# Mutating a minibinder against a Pseudomonas ArsR family regulator

A lone tryptophan sat at the centre of a largely helical site on the target, an ArsR family transcriptional regulator from Pseudomonas. An 84-residue minibinder laid two helices around it.

Target sequence: MSTTTHKLAVPIQAHGDQLTELTLRRPTPQEIRNIKVFPYVLGEDNRPVAETEAASKYIAVCAGIPPSSVNQLDIFDLNTLVWMVIGFFLKPATKAPDSEAPSN

Starting binder: SNPFAGKTSEQVEAFVKPVTQIMIDAFEENKNNPIMRKIVRGFAEIPLSQLKMARNLFKDKDKELVKKIEEAIGIVEKIIEALQ

This is the structural model for those sequences.
Amino acid sequence: MSTTTHKLAVPIQAHGDQLTELTLRRPTPQEIRNIKVFPYVLGEDNRPVAETEAASKYIAVCAGIPPSSVNQLDIFDLNTLVWMVIGFFLKPATKAPDSEAPSN
Amino acid sequence: SNPFAGKTSEQVEAFVKPVTQIMIDAFEENKNNPIMRKIVRGFAEIPLSQLKMARNLFKDKDKELVKKIEEAIGIVEKIIEALQ
Repeated sequence: MSTTTHKLAVPIQAHGDQLTELTLRRPTPQEIRNIKVFPYVLGEDNRPVAETEAASKYIAVCAGIPPSSVNQLDIFDLNTLVWMVIGFFLKPATKAPDSEAPSN
Repeated sequence: SNPFAGKTSEQVEAFVKPVTQIMIDAFEENKNNPIMRKIVRGFAEIPLSQLKMARNLFKDKDKELVKKIEEAIGIVEKIIEALQ
């Protein structure tokens, strides 16, 4: 249920519209199984390194945009969104303290 | 190669705030897990480097932004130290 929103430095086109921001929700287990890899890998000495191809697939499903729209992202926006995706894997979903009025 | 080149202070802040919060949350969730704390510590070094790049780019352009970036750097450095 947790989402994060990023205001794009450079707008993109998705679903026939110009988007100036993206809201990312957590990926579902089915989406993770379909992508097959985490958005990062462990390199030398278990040092994590972002895996950009996988992270781009996660951006598409988490933001609800086509892969062609992800390809339009400015490098600054891509960098920020990759961190947001990685963040979903570093903590569980936050339970809302008041379930009657979630922020969305 | 500097992702902050050509960006406004407002745009840079749109990176600084959420990335800092991601590191705070990752630290609090994983600090007591001996495997995950090493992974989070390794991740924290990357946004620390990116924050320093942003600070250097804006040091003569926007004092208020630089102050915010330096606060974020301090938080991430404390996280790295605590996860050592």

All structures and outcomes here came from computational prediction, and none was measured. Each mutant was built from the incumbent, the best design so far, and compared with it. Mutations always refer to the binder.

## P18L/D25W/Q50S

P18 rested on target M84, D25 formed a salt bridge with target K91, and Q50 hydrogen-bonded to target N79 and W83, the central tryptophan. The mutant was predicted to be a far worse binder and was discarded.

L18 still touched M84, but W25 merely leaned on K91 and S50 made no lasting contact. The lost polar interactions were plausible causes, though their effects could not be separated.

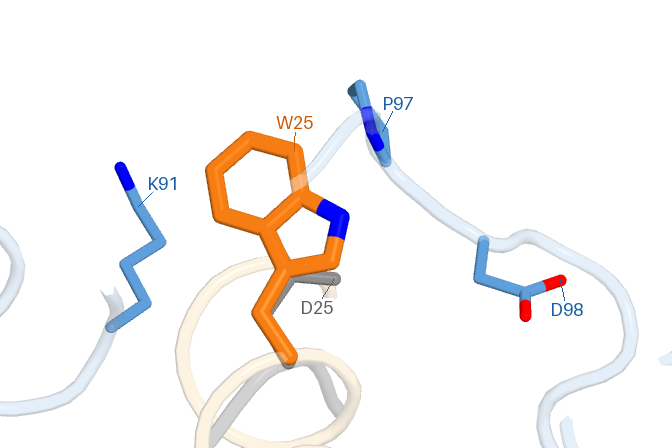
D25W beside target K91, P97 and D98, with the old side chain gray, the new one orange and target residues blue. Only one of the repeated predictions is pictured each time, with dashes for its possible hydrogen bonds; only those that persist from model to model count as bonds in the text.

## P3I

P3, in the binder's opening loop, only grazed target F76. Predicted binding moved sharply upward, and P3I was carried forward.

I3 settled against target I75 and N79, while binder F15 lost target T80 and binder P18 lost target M84. The branched hydrophobic side chain probably covered surface that proline's compact ring could not reach.

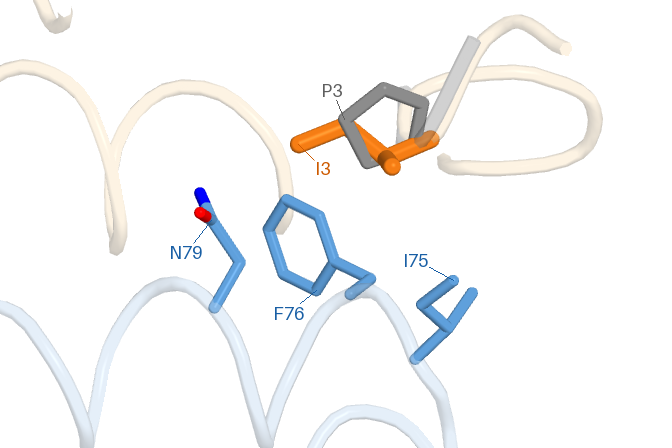
P3I with target I75, F76 and N79.

## I3P/G6N/I79L

I3 lay against target I75 and N79, whereas loop residue G6 and I79 in helix 3 had no stable target contact. Modelled engagement was reduced relative to the incumbent.

The restored proline only brushed target I75 and F76, and N6 and L79 stayed off the interface. The reversion was the likeliest cause, though it was not isolated here.

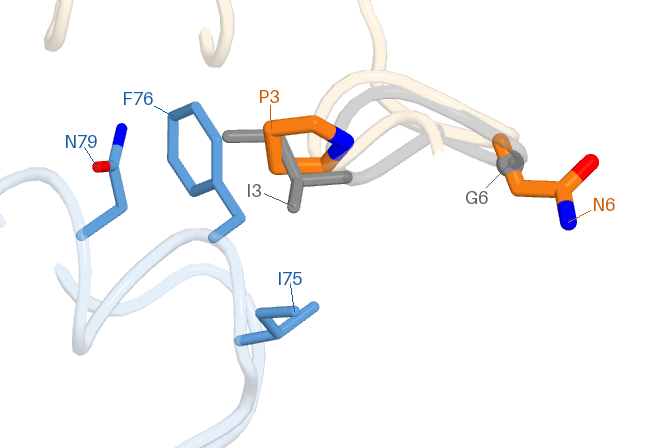
I3P/G6N with target I75, F76 and N79.

## Q11M

Q11, in helix 1, touched target A9. The prediction indicated a worse binder.

M11 kept A9 and added target F76, but binder I3 lost target I75. The added hydrophobic contact may have come at the expense of the loop's fit.

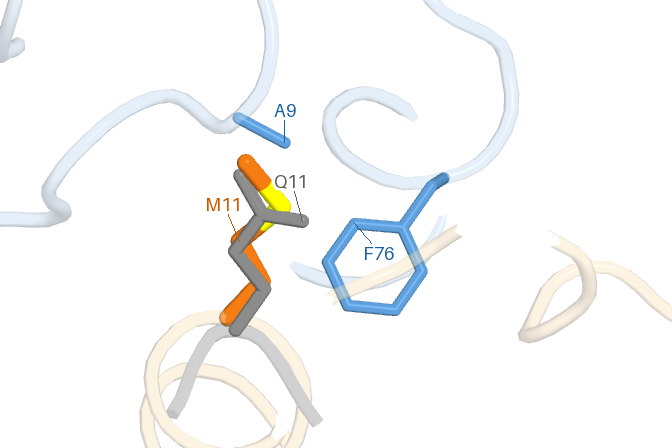
Q11M with target A9 and F76.

## I35M

I35, in helix 2, had no lasting contact with the target. Predicted binding showed no clear movement, and the incumbent stayed.

M35 also remained off the interface, which probably made this exchange of hydrophobic side chains unimportant.

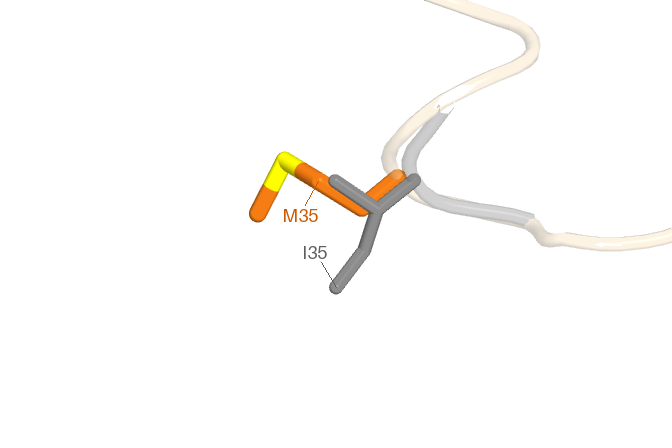
I35M, with no target residue near enough to draw.

## D25L

D25, in helix 1, paired with the positive charge of target K91. Computed engagement fell below the incumbent's.

L25 touched K91 but could not form a salt bridge, and binder I3 lost target I75. Nonpolar contact seemed a poor substitute for the charge pair.

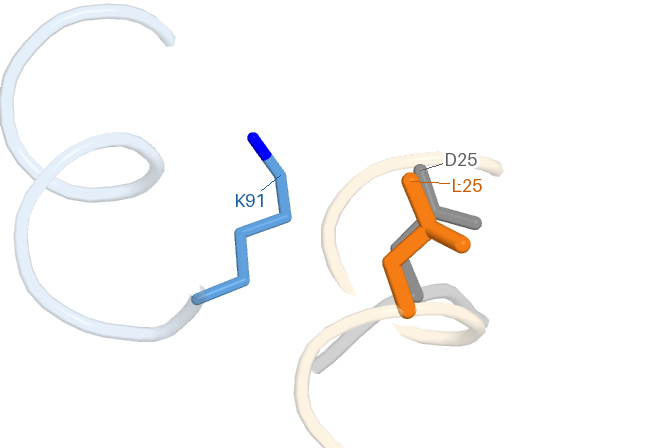
D25L with target K91.

## F43V

F43, in helix 2, nestled among target Y40, P48, W83, I86 and L90. This mutant was expected to be a worse binder.

Of those partners, V43 retained only P48 and W83. Valine was probably too small to span this hydrophobic patch.

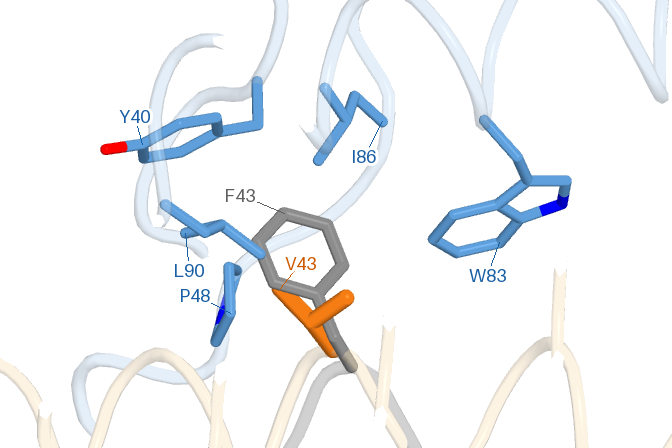
F43V with target Y40, P48, W83, I86 and L90.

## L57A

L57, in helix 2, made no persistent target contact. Predicted binding stayed about level, and the mutation was not adopted.

A57 likewise found no partner. Binder K7 lost its contact with target A9, apparently at little cost.

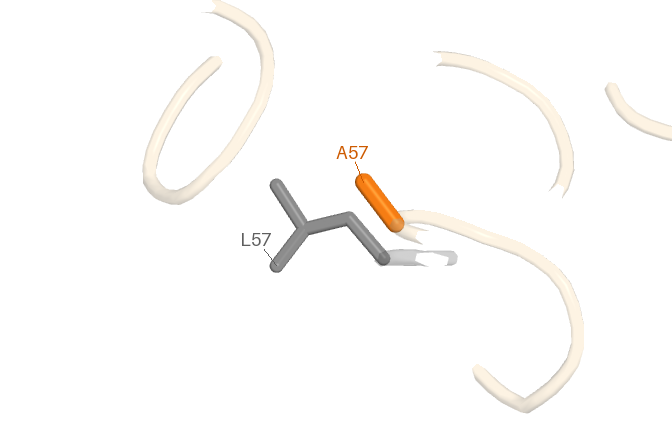
L57A, with no target residue within drawing range.

## P18N

In the incumbent, P18 of helix 1 no longer touched the target consistently. Modelled engagement was comparable after the mutation, so proline stayed.

N18 skimmed target T80 and M84, probably too lightly to matter.

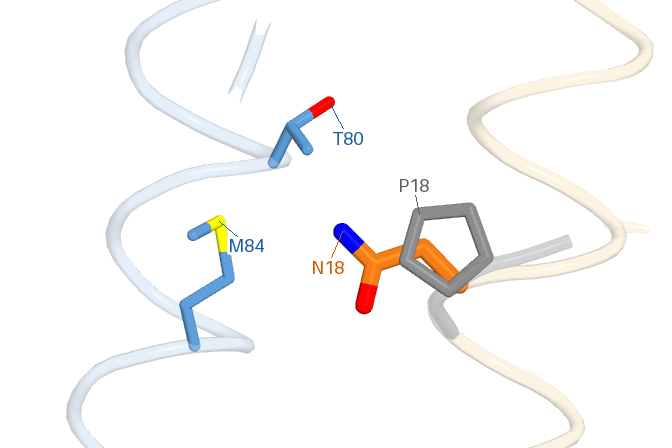
P18N with target T80 and M84.

## Q11H/E29Q/Q50S

Q11 touched target A9, E29 lay against target K91 and P92, and Q50 hydrogen-bonded to target N79 and W83. The combination was predicted to be a far worse binder.

H11 added target F76 and Q29 kept both neighbours, but S50 lost the hydrogen bonds and binder I3 left target I75 and N79. Both mutants containing Q50S had fared badly, suggesting, without proving, that serine was too short.

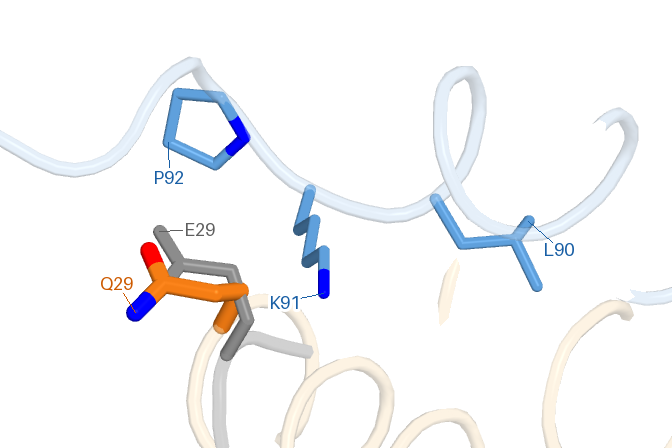
E29Q with target L90, K91 and P92.

## I39M

I39, in helix 2, rested on target P48. Computed binding barely shifted, leaving the incumbent in place.

The longer M39 reached target Y40 as well. An extra contact did not by itself make a better design.

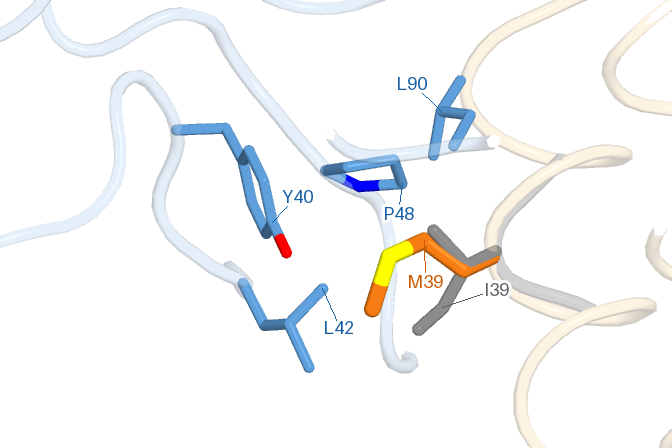
I39M with target Y40, L42, P48 and L90.

## A14E/E29Y/L57A

In helix 1, A14 grazed target H6 and T80, and E29 lay against target K91 and P92. L57 was off the interface. Predicted engagement improved relative to the incumbent, and all three mutations were carried forward.

E14 lay along target K7 and hydrogen-bonded to its backbone, while Y29 kept K91 and P92. Some packing elsewhere was lost, including binder F15 on target F76. Since L57A alone had been neutral, the new hydrogen bond or the broad tyrosine ring probably helped, but neither was tested separately.

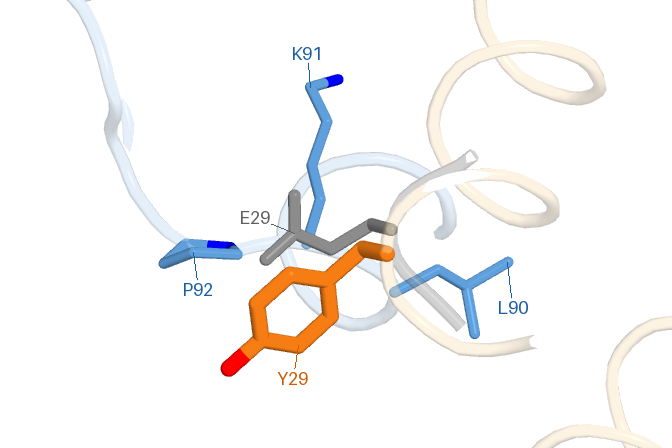
E29Y with target L90, K91 and P92.

## F43W

F43 still contacted target Y40, P48, W83, I86 and L90. The tryptophan mutant was modelled as a worse binder.

W43 kept those partners and added target V49 and A50, but binder E14 lost its hydrogen bond to the target backbone. The larger ring may have shifted the binder. With valine also unfavorable, fit seemed to matter more than bulk.

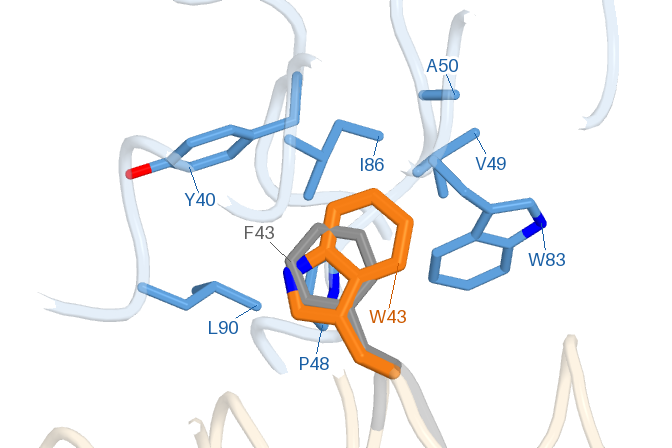
F43W with target Y40, P48, V49, A50, W83, I86 and L90.

## Q50A

Q50, in helix 2, linked target N79 and W83 through hydrogen bonds. Predicted binding went steeply downward.

A50 held no stable contact, binder I3 lost target N79, and binder K7 lost its salt bridge to target D74. This single mutation isolated the importance of Q50. Its amide probably supplied hydrogen bonds at a distance that neither alanine nor serine could span.

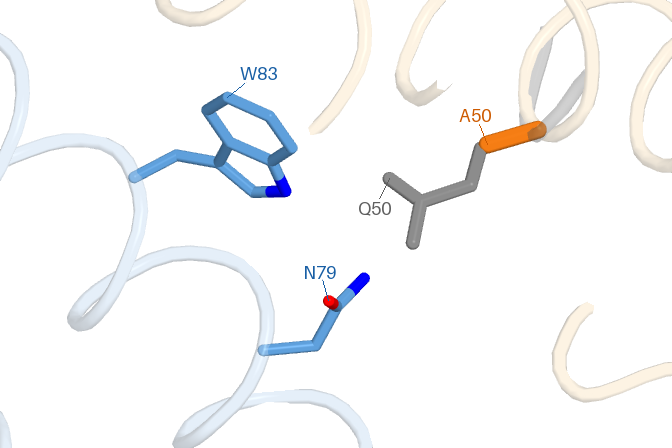
Q50A with target N79 and W83.

## F43A

The ring of F43 spanned the target patch from Y40 and P48 to W83, I86 and L90. With alanine, computed engagement was reduced relative to the incumbent.

A43 kept only P48 and W83, and binder I22 lost target W83. Like valine, alanine probably left the patch underfilled.

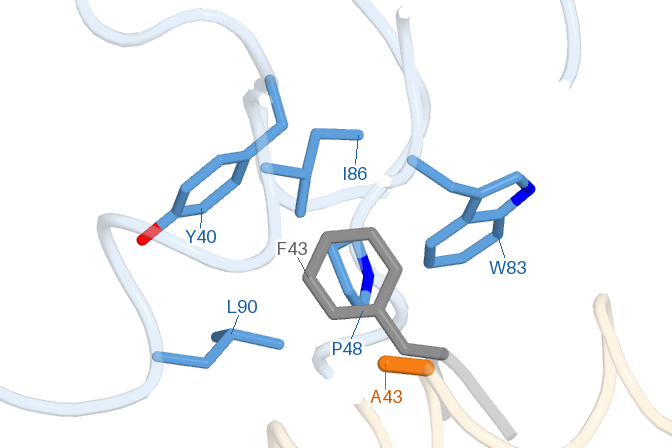
F43A with target Y40, P48, W83, I86 and L90.

## P47V

P47, within helix 2, sat against target W83. The mutant was predicted to be a better binder and became the incumbent.

V47 touched the same tryptophan, and binder F15 regained target F76. Valine may have steadied the helix by restoring the backbone NH that proline lacks, while keeping a nonpolar surface against the ring.

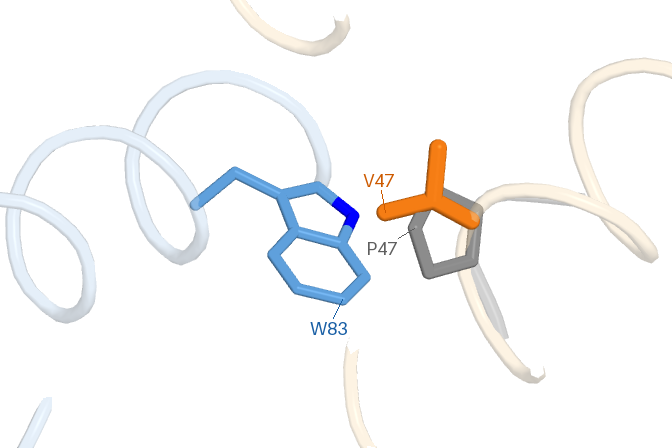
P47V with target W83.

## Q11L/I22Y/E45A

Q11 touched target A9, I22 in helix 1 contacted target W83 and M84, and E45 in helix 2 formed a salt bridge with target R47. Predicted binding dropped sharply.

L11 added target F76, Y22 kept both partners, and A45 lost the bridge. Binder K7 also lost its bridge to target D74, and binder F15 left F76. Lost charge pairs or crowding by tyrosine could have contributed, but no single cause was established.

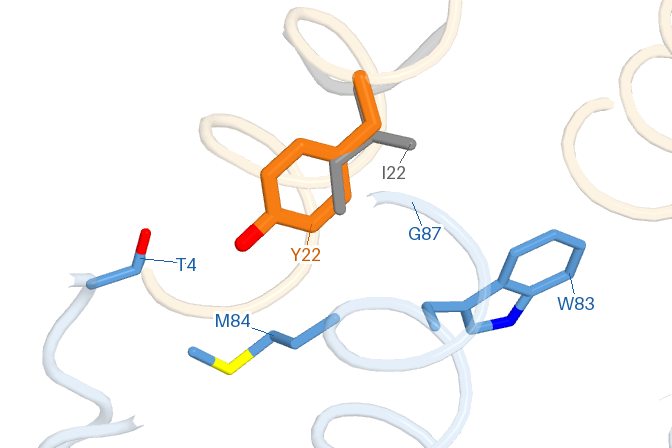
I22Y with target T4, W83, M84 and G87.

## I22H/Y29Q/F43Y

I22 touched target W83 and M84, Y29 lay on target K91 and P92, and F43 filled the patch beside target W83. Modelled engagement fell far below the incumbent's.

The binder could not be placed reliably, so its new contacts were unknown. Added polarity around the target's tryptophan was one possible explanation.

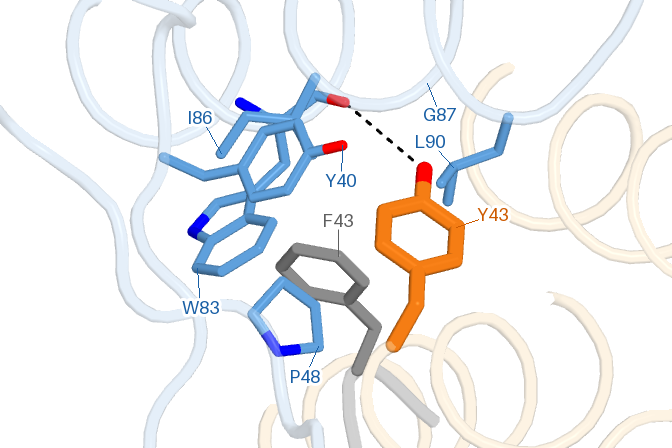
F43Y with target Y40, P48, W83, I86, G87 and L90.

## K7I

Binder K7, in the opening loop, formed a salt bridge with target D74 and touched target F76. The change was predicted to be roughly neutral and was not kept.

I7 retained F76 without the bridge, and binder I22 lost target W83. This charge pair seemed dispensable, or perhaps hydrophobic packing compensated for it.

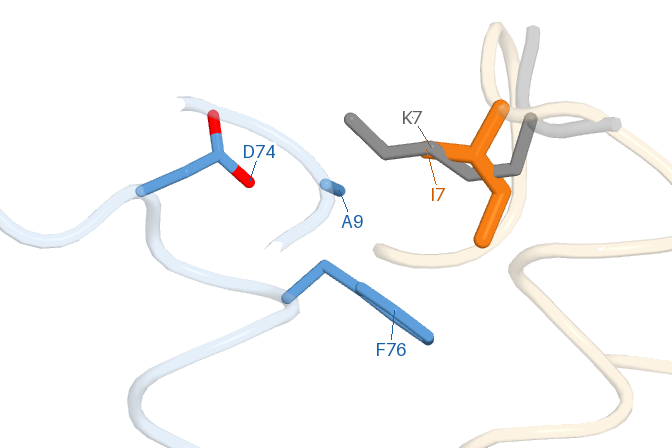
K7I with target A9, D74 and F76.

## The final design

The best design was the incumbent established by P47V. It carried P3I/A14E/E29Y/P47V/L57A and was predicted to bind far better than the start, with a confidently modelled interface.

Final sequence: SNIFAGKTSEQVEEFVKPVTQIMIDAFEYNKNNPIMRKIVRGFAEIVLSQLKMARNAFKDKDKELVKKIEEAIGIVEKIIEALQ

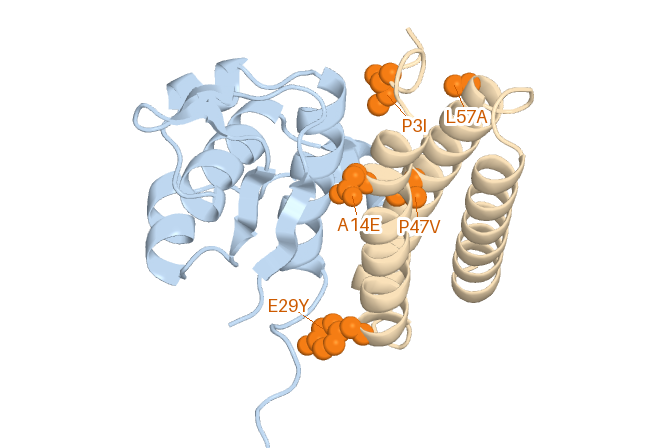
The final complex, with the target pale blue, the binder pale orange and the mutated side chains as orange spheres.

## What this target wanted

The predictions favored a hydrophobic rim around target W83, built from binder V19, I22, M23, F43, I46 and V47, with Q50 hydrogen-bonding to target N79 and W83. Phenylalanine suited position 43 better than the smaller or larger side chains tried, and valine beat proline at 47.

Toward one edge, they favored isoleucine at binder position 3 against target I75 and N79, with binder F4 and F15 on target F76. Toward the other, they favored aspartate at binder position 25 opposite target K91. Binder E14 and Y29 were supported only as part of a combination.

The predictions argued against shortening Q50, resizing F43, making D25 hydrophobic or placing methionine at position 11. Polar aromatics at binder position 22 were suspect, though tried only alongside other mutations. Extra contacts were no guarantee of improvement, especially when established ones were lost elsewhere.